# A minibinder against an Anaerolineae HEPN domain-containing protein

The surface this binder covers, on a HEPN domain-containing protein from Anaerolineae, is formed by two helical stretches and their neighbouring loops. It is largely polar, with small hydrophobic patches among charged side chains.

Target sequence: MNAESDFEIWIDHAEDDANAAGKLLRGKKPSIYGACFHAQQCAEKYMKALLVVKGKRFPMIHDLVTINDLLQRAGINMEVSENDLGLLSSYAVRARYSGEHPEMEDAKEAIQIAKTIRKFSRTFLELK

Starting binder, 67 residues: MSAEKIRKLKSYLSRLKVLYDENEDNPEIQKKIKKLAEKYKKALETGDENFIEFSNLDEMAEWLKSQ

The predicted pose of the binder on its target:
């Protein structure tokens, strides 16, 4: 176990995901799905860090709508819509079940939603 | 099935995982949770869009208690 607190480990990994999402969109052959995936992972890890700081336990879940339900129970109210959270959670699932594949605009939206969550979370955690 | 309905079913299953964990000492509620989870899993498998919907975790929890 390193000397970092549990929530700081989540933040470190979330920052890796934020960087990956940006890089995956800017290459010569952008990875739309990869950018969406890492944007979702960034958001998930920040939201779980908030639960950890509030001393809340949670099962292994990845659905941002459910995680946000738990945050609201803990008194944390992000100004991010359920629709945006659901979209961010679902990009891989949408491609698999509906035949709809994410497009560049979906990846840009996913990154923007993740940035909103990142900004809120860092402010809440008093990080720079 | 529409992407929105698939998204809802996945979220409902996720909510049920939370509720199952929260009710570890209540077998009667856990049985109801398992039944609802099986209905959602079946809906995903078959594309059946006629499933009960909830606005949030607490609404689902209250409904389960009332069954």
């Amino acid at each position: 176990m390193n000397a970092e607190s549990d929530f700081e480990i989540w933040i470190d990994h979330a920052e890796d995901d934020a960087n990956a999402a940006g890089k995956l969109l800017r290459g010569k052959k952008p990875s739309i799905y990869g950018a969406c995936f890492h944007a979702q992972q960034c958001a998930e890890k920040y939201m779980k860090a908030l639960l950890v700081v509030k001393g809340k336990r949670f099962p292994m879940i990845h659905d941002l709508v459910t995680i946000n339900d738990l945050l609201q129970r803990a008194g944390i109210n992000m100004e991010v819509s359920e629709n945006d959270l659901g979209l961010l959670s679902s990009y891989a699932v949408r491609a698999r079940y509906s035949g709809e594949h994410p497009e560049m605009e979906d990846a840009k939206e996913a990154i923007q939603i993740a940035k909103t969550i990142r900004k809120f979370s860092r402010t809440f955690l008093e990080l720079k | 099935m529409s992407a929105e309905k698939i998204r809802k079913l996945k979220s409902y299953l996720s909510r049920l995982k939370v509720l199952y964990d929260e009710n570890e000492d209540n077998p009667e509620i856990q049985k109801k949770i398992k039944k609802l989870a099986e209905k959602y899993k079946k809906a995903l498998e078959t594309g059946d869009e006629n499933f009960i919907e909830f606005s949030n975790l607490d609404e689902m929890a209250e409904w389960l208690k009332s069954q």

All structures and binding effects described here are computed predictions rather than measurements.

Binder helix 1 makes most of the contacts. Its R7 lies across target G86, L87 and S90, while its S11 and S14 hydrogen-bond to target D63 and T66, respectively. Further along, binder R15 pairs with target D69, binder V18 nestles against target P59, I61 and L70, and binder E22 pairs with target R73. From binder helix 3, L57 rests on target D69 and R73, and D58 also forms a salt bridge to that arginine.

Each design is compared with its parent, the best sequence so far. Substitutions always refer to the binder.

## The middle of helix 1, over target D63 and T66

Per the model, binding after A3Q + S14K + R15T falls far below that of the parent. No reliable pose emerges, so we can only reason from the old contacts. Binder A3 merely grazes target E100, but S14 sits against target D63 and T66, where lysine may not fit. Threonine at 15 also cannot keep the salt bridge to target D69.

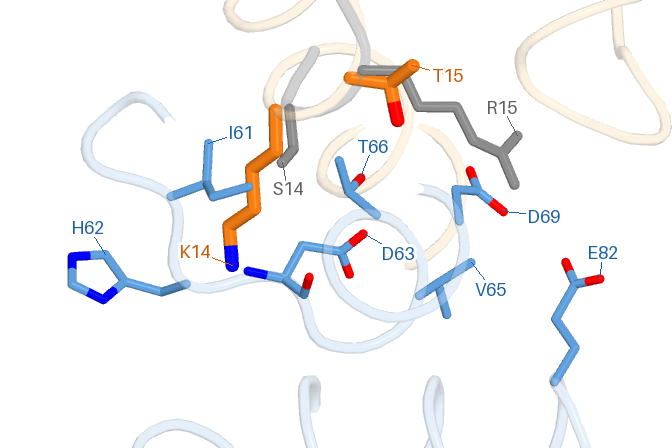
S14K and R15T in the parent's pose, with old side chains gray, new ones orange and target residues, including D63, T66 and D69, blue. Dashes in these pictures mark polar contacts in a single prediction; some don't hold up in repeat predictions, and the text doesn't count them.

If S14G + V18I + D58E is made, binding is likely to be much poorer. The binder cannot be placed with confidence. Glycine removes the hydroxyl that bonds to target T66 and tends to loosen a helix. The other substitutions are conservative, though they add bulk at the target's P59/I61/L70 patch and lengthen the acid facing target R73.

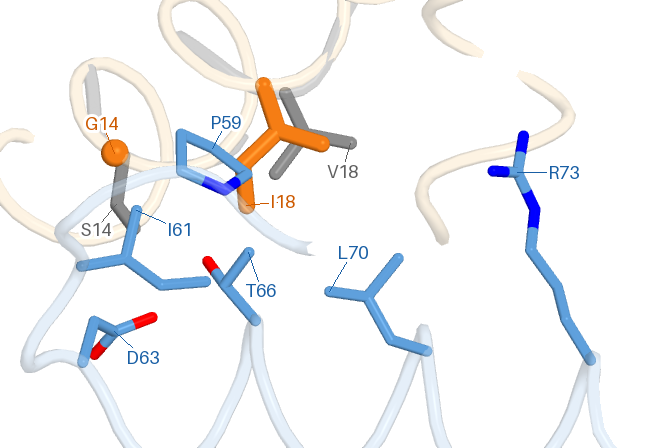
V18I and S14G in the parent's pose, with target P59, I61, D63, T66 and L70.

Consider I6K + S14P + L19M, which is predicted to weaken binding greatly. Binder I6 and L19 only brush target V93 and R73, so proline is my main suspect for the lack of a convincing pose. It loses the hydrogen bond to target T66 and has no backbone NH to sustain the helix.

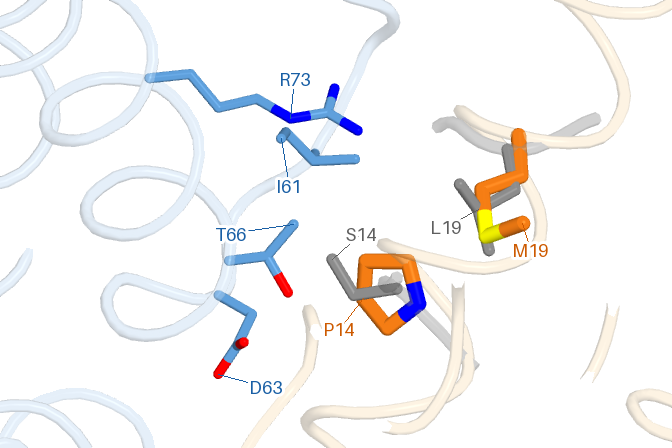
S14P and L19M in the parent's pose, near target I61, D63, T66 and R73.

Modelled binding after R7K + S14G + E22D drops steeply, with no dependable pose. The charges are preserved, but lysine lacks the flat guanidinium of the arginine lying along target G86, L87 and S90, and aspartate has less reach toward target R73. Every design so far removes binder S14, which suggests that it matters, although it never changes alone.

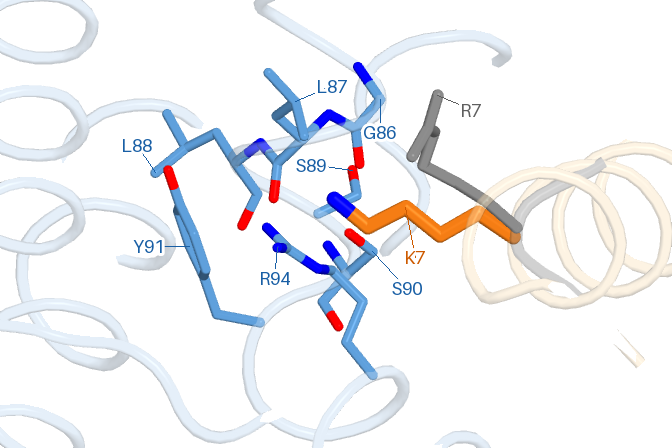
R7K in the parent's pose, beside target G86, L87, S90 and R94.

## The flanks, at target Y97 and R73

With K10F + D58N, binding is expected to be better, and this design becomes the parent. Binder K10 hardly reaches target Y97, whereas phenylalanine packs against both V93 and Y97 of the target. Binder N58 gives up the salt bridge to target R73, so the new hydrophobic contact plausibly outweighs that loss. Elsewhere, binder K17 gains a hydrogen bond to the backbone of target M60, and binder R7 comes close to the like charge of target R94.

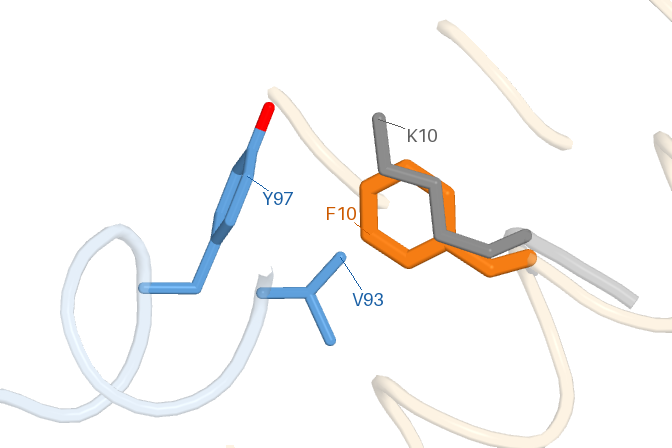
K10F with target V93 and Y97.

Take I6L + E22S + N58S, which worsens predicted binding sharply. Binder L6 adds target V93 to its contact with Y97, binder S58 hydrogen-bonds to target R73, and binder R15 gains a salt bridge to target E82. However, S22 makes no lasting contact. Target R73 has now lost both of its acidic partners, and a neutral hydrogen bond is probably a poor replacement.

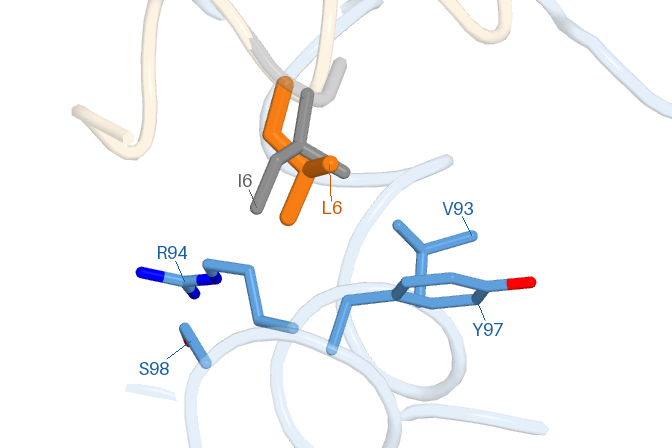
I6L among target V93, R94, Y97 and S98.

In the model, binding after I6L + R7Y + N58D stays about level, and the parent is kept. Binder L6 again reaches target V93. Tyrosine removes the positive charge near target R94, hydrogen-bonds to target D63 and lies on target G86, S89 and S90. Binder D58 and R15 gain salt bridges to target R73 and E82, respectively. The contacts do not explain why these apparent gains bring no benefit.

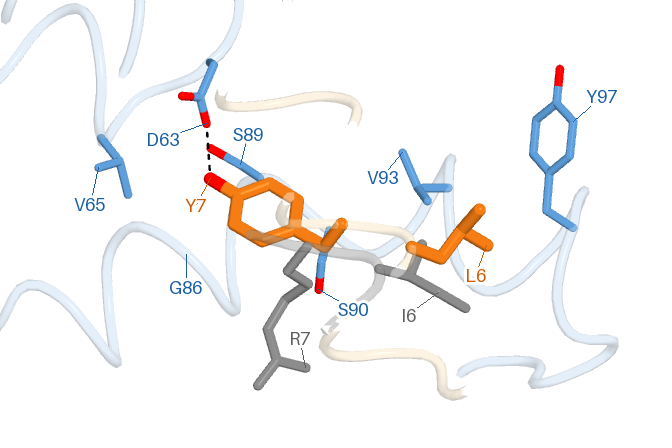
R7Y and I6L with target D63, G86, S89, S90, V93 and Y97.

If F10M + L57E is made, binding is likely to be far poorer, and no trustworthy pose is found. Methionine replaces the ring against target V93 and Y97 with a flexible chain. Glutamate puts a negative charge where leucine rests on target D69, so repulsion there is a reasonable guess.

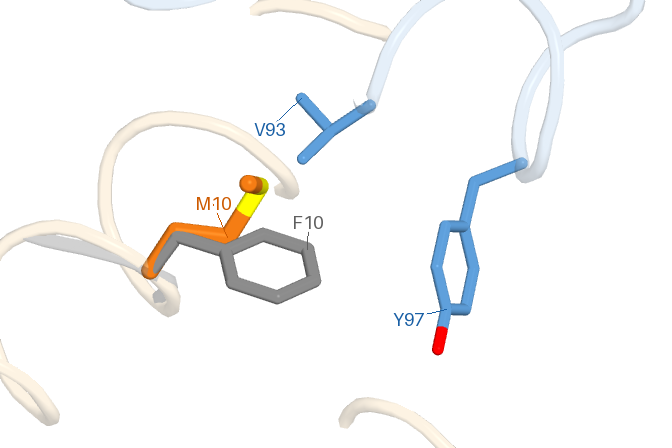
F10M in the parent's pose, beside target V93 and Y97.

## Around target D69 and the P59–I61 loop

Consider F10Y + R15Y, which the model expects to impair binding severely. The binder adopts a different pose, with Y10 against target F37 and R94, and Y15 against target A20. Losing the arginine's salt bridge to target D69 may help release the original arrangement, though the added hydroxyl at position 10 could contribute too.

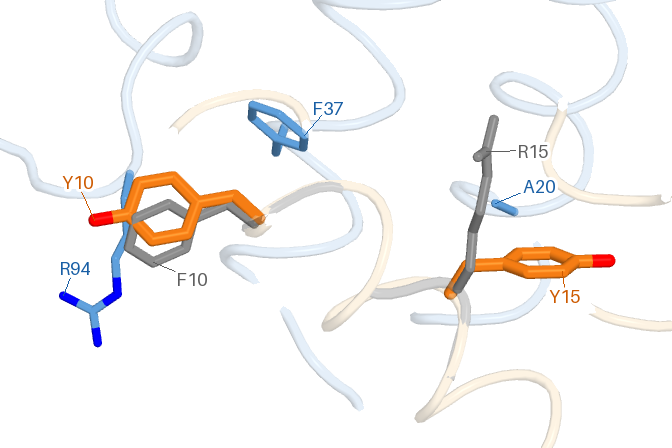
F10Y and R15Y with target A20, F37 and R94, the parent overlaid on this design's pose.

Computed binding after R15H + V18M moves far downward, leaving the pose uncertain. Histidine is shorter than arginine and mostly neutral, making it a weak partner for target D69. Methionine may be too long for the spot that valine fills against target P59, I61 and L70. Either could be responsible.

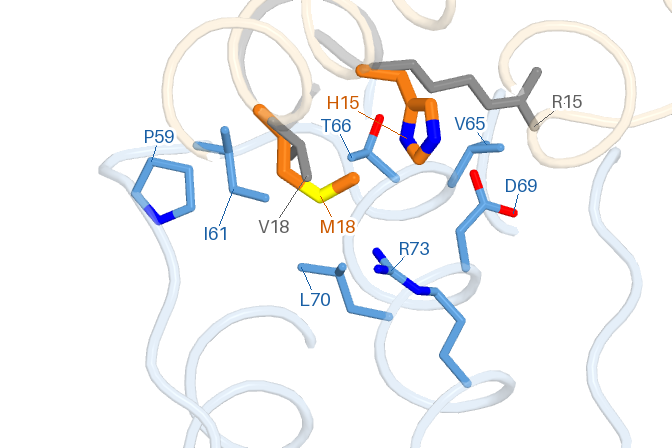
V18M and R15H in the parent's pose, with target P59, I61, T66, D69 and L70.

With I6L + K17R, binding is likely to be comparable, so the parent stays. Leucine adds contact with target V93, and binder R7 no longer sits close to target R94. Binder R17, though, loses the backbone hydrogen bond to target M60 and only skims target I61. Small gains and losses may cancel.

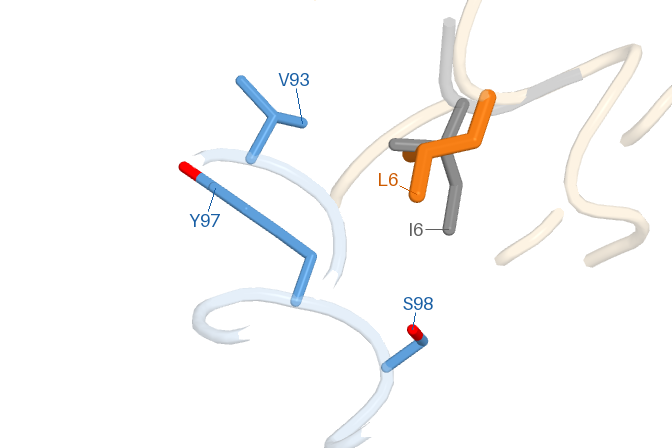
I6L beside target V93, Y97 and S98.

Now take K17E + E22Q, which is predicted to make binding much worse. Glutamate cannot donate lysine's hydrogen bond to the backbone of target M60, and it scarcely meets the loop. Binder Q22 still hydrogen-bonds to target R73, but without a charge. As with serine at 22, a neutral partner for that arginine seems insufficient, although K17E may share the blame.

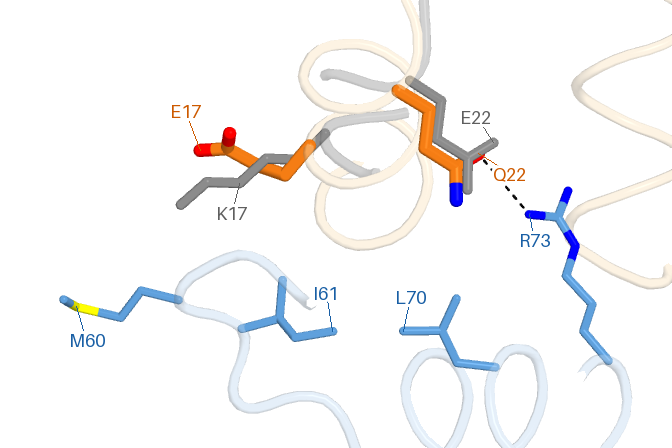
K17E and E22Q with target M60, I61, L70 and R73.

## Along helix 1 and across to helix 3

Per the model, binding after R7H + E22D + L57V declines sharply. Binder H7 hydrogen-bonds to target D63, and binder D22 keeps the salt bridge to target R73. Valine at 57 still touches target D69, but loses both the backbone hydrogen bond to it and the packing against target R73. Binder V18 also loses target I61. These losses may outweigh new contacts from binder A3 and S14 to target R94 and T66.

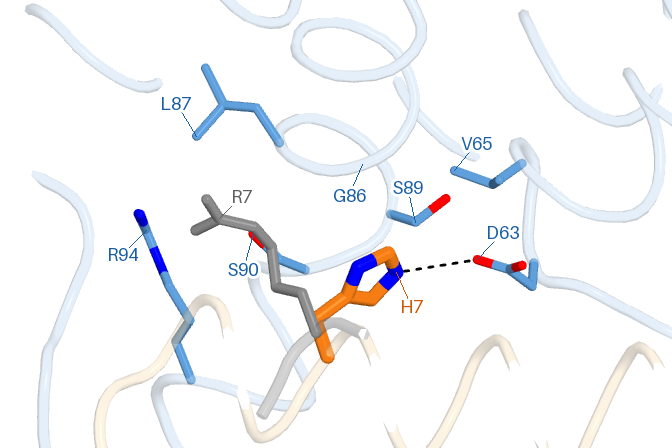
R7H among target D63, G86, S89, S90 and R94.

If S14F + K17H + D21N is made, binding is expected to be far weaker. There is no convincing pose. Binder D21 is only marginally in touch with target P59, and histidine at 17 may fall short of target M60. The likelier problem is a bulky ring in the space where serine meets target D63 and T66.

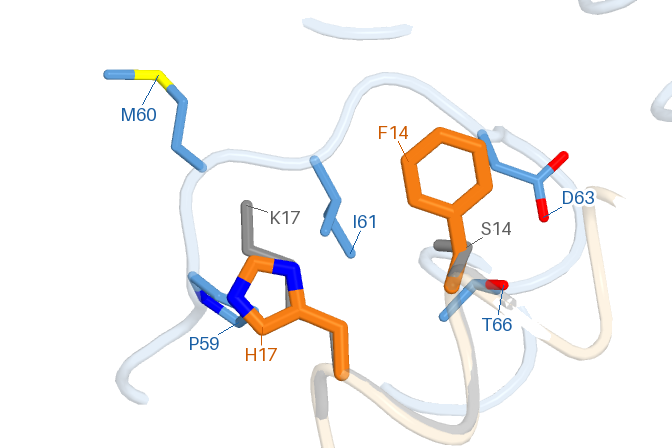
S14F and K17H with target P59, M60, I61, D63 and T66.

Consider S11L + E22Y + L57D, which greatly reduces modelled binding and leaves the binder without a settled placement. Leucine cannot make serine's hydrogen bond to target D63, tyrosine cannot form a salt bridge with target R73, and aspartate brings a like charge toward target D69. Their separate costs are unknown.

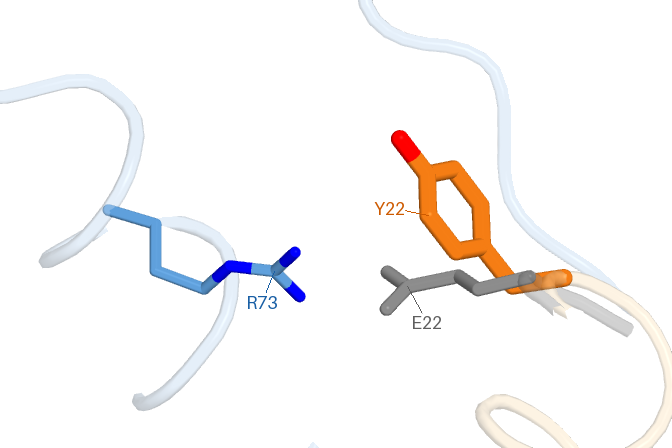
E22Y in the parent's pose, beside target R73.

Predicted binding after R7E + R15G + D21E falls a long way, again without a reliable pose. An acid at 7 might seem suited to target R94, but target D63 and E100 are also in this region, and all three substitutions make the binder more negative. Glycine at 15 also removes the packing against target T66 and the salt bridge to target D69.

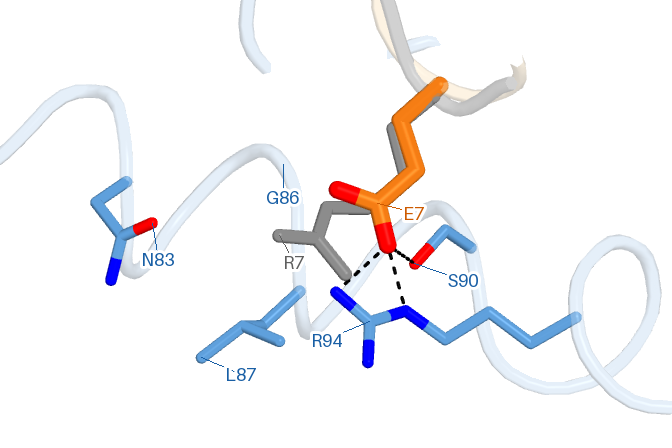
R7E with target N83, G86, L87, S90 and R94.

## Between target D63 and Y97

With R7Y + K17E, binding is likely to be poorer. Tyrosine again bonds to target D63 and covers target G86, S89 and S90, while binder E17 loses the hydrogen bond to target M60. Since R7Y was tolerated in an earlier combination, I suspect the glutamate. Arginine at 17 lost the same bond without an evident penalty, so the charge reversal may matter more than the bond.

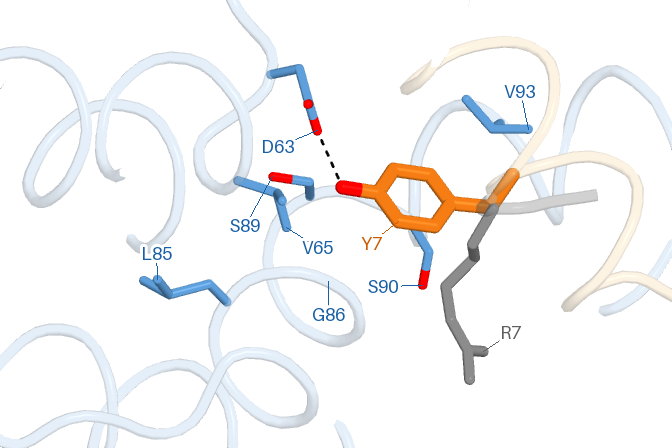
R7Y with target D63, V65, G86, S89 and S90.

Take R7Y + L44F + N58D, which improves computed binding and becomes the parent. Binder Y7 bonds to target D63, and binder D58 restores its salt bridge to target R73. On binder helix 2, F44 packs against target Y97, which leucine only grazed. Binder I6 and R15 also pick up target V93 and E82, and the packing of binder S14 shifts from target D63 to T66. Because I6L + R7Y + N58D brought no gain, the advantage seems to come from adding F44, keeping I6, or both.

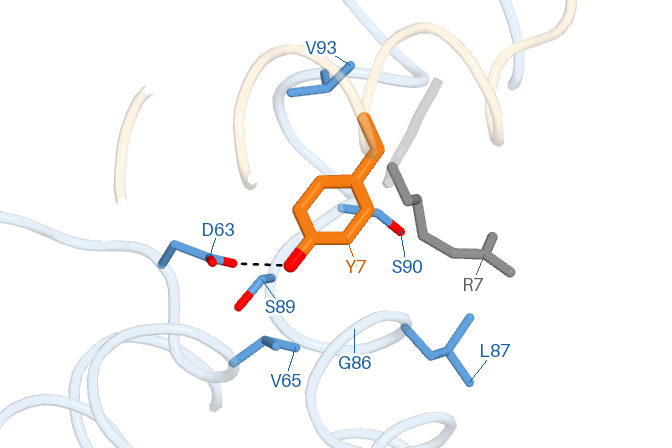
R7Y among target D63, G86, L87, S89, S90 and V93.

Per the model, binding after Y7R + F10V + S11T rises above that of the new parent, and these substitutions are kept. Binder R7 returns to target G86, L87 and S90, now with a salt bridge to target E100. Binder T11 retains the hydrogen bond to target D63 and, with its extra methyl group, packs against target D63 and V65.

Binder V10 makes only glancing contact with target D63 and Y97, so a ring is evidently dispensable there in this setting. Binder S14 regains its packing against target D63, while binder I6, R15 and K17 lose target V93, E82 and P59, respectively. The new salt bridge and closer fit around target D63 plausibly more than compensate, but no single substitution can take the credit.

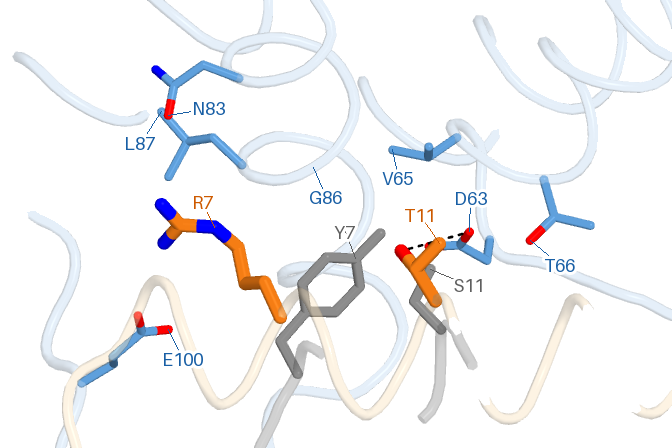
Y7R and S11T with target D63, V65, G86, L87 and E100.

## The interface as a whole

That last design is the best overall: MSAEKIRKLVTYLSRLKVLYDENEDNPEIQKKIKKLAEKYKKAFETGDENFIEFSNLDEMAEWLKSQ

It differs from the start by K10V + S11T + L44F, with positions 7 and 58 back at their original residues. Its interface is modelled with confidence, and its predicted binding is far better than that of the starting design.

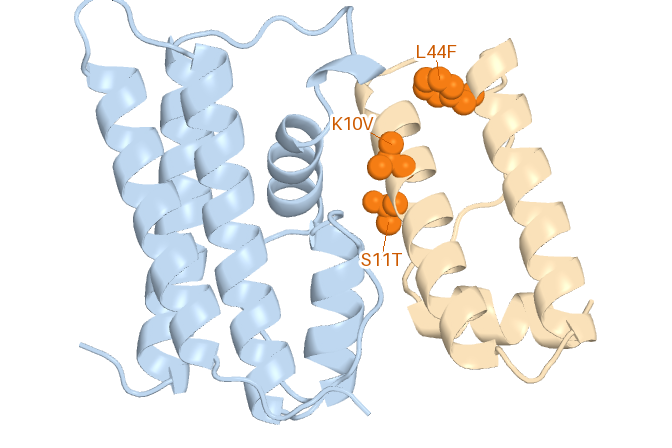
The whole final complex, with the target pale blue, the binder pale orange and side chains that differ from the start as orange spheres.

At the centre of this surface, the predictions favor small hydroxyl-bearing side chains: threonine at binder position 11 against target D63 and V65, and serine at 14 against target D63 and T66. Around them they favor complementary charges, with binder R15 facing target D69 and binder E22 facing target R73. A second acid for that arginine, binder D58, appears optional. Position 7 accepts arginine or tyrosine, and position 17 lysine or arginine.

The favored hydrophobic contacts are binder V18 on target P59, I61 and L70, binder L57 across target D69 and R73, and binder I6 on target Y97. Phenylalanine at 10 or 44 can also reach that tyrosine, and each arrives with a predicted gain, though neither position is a main contact in the final complex.

The predictions disfavor glycine, proline or bulky residues at binder position 14, replacement of R15, E22 or V18, and acids at 17 or 57. Those warnings all come from combined substitutions, so they are firmest where the pattern recurs most, at binder positions 14, 15 and 22.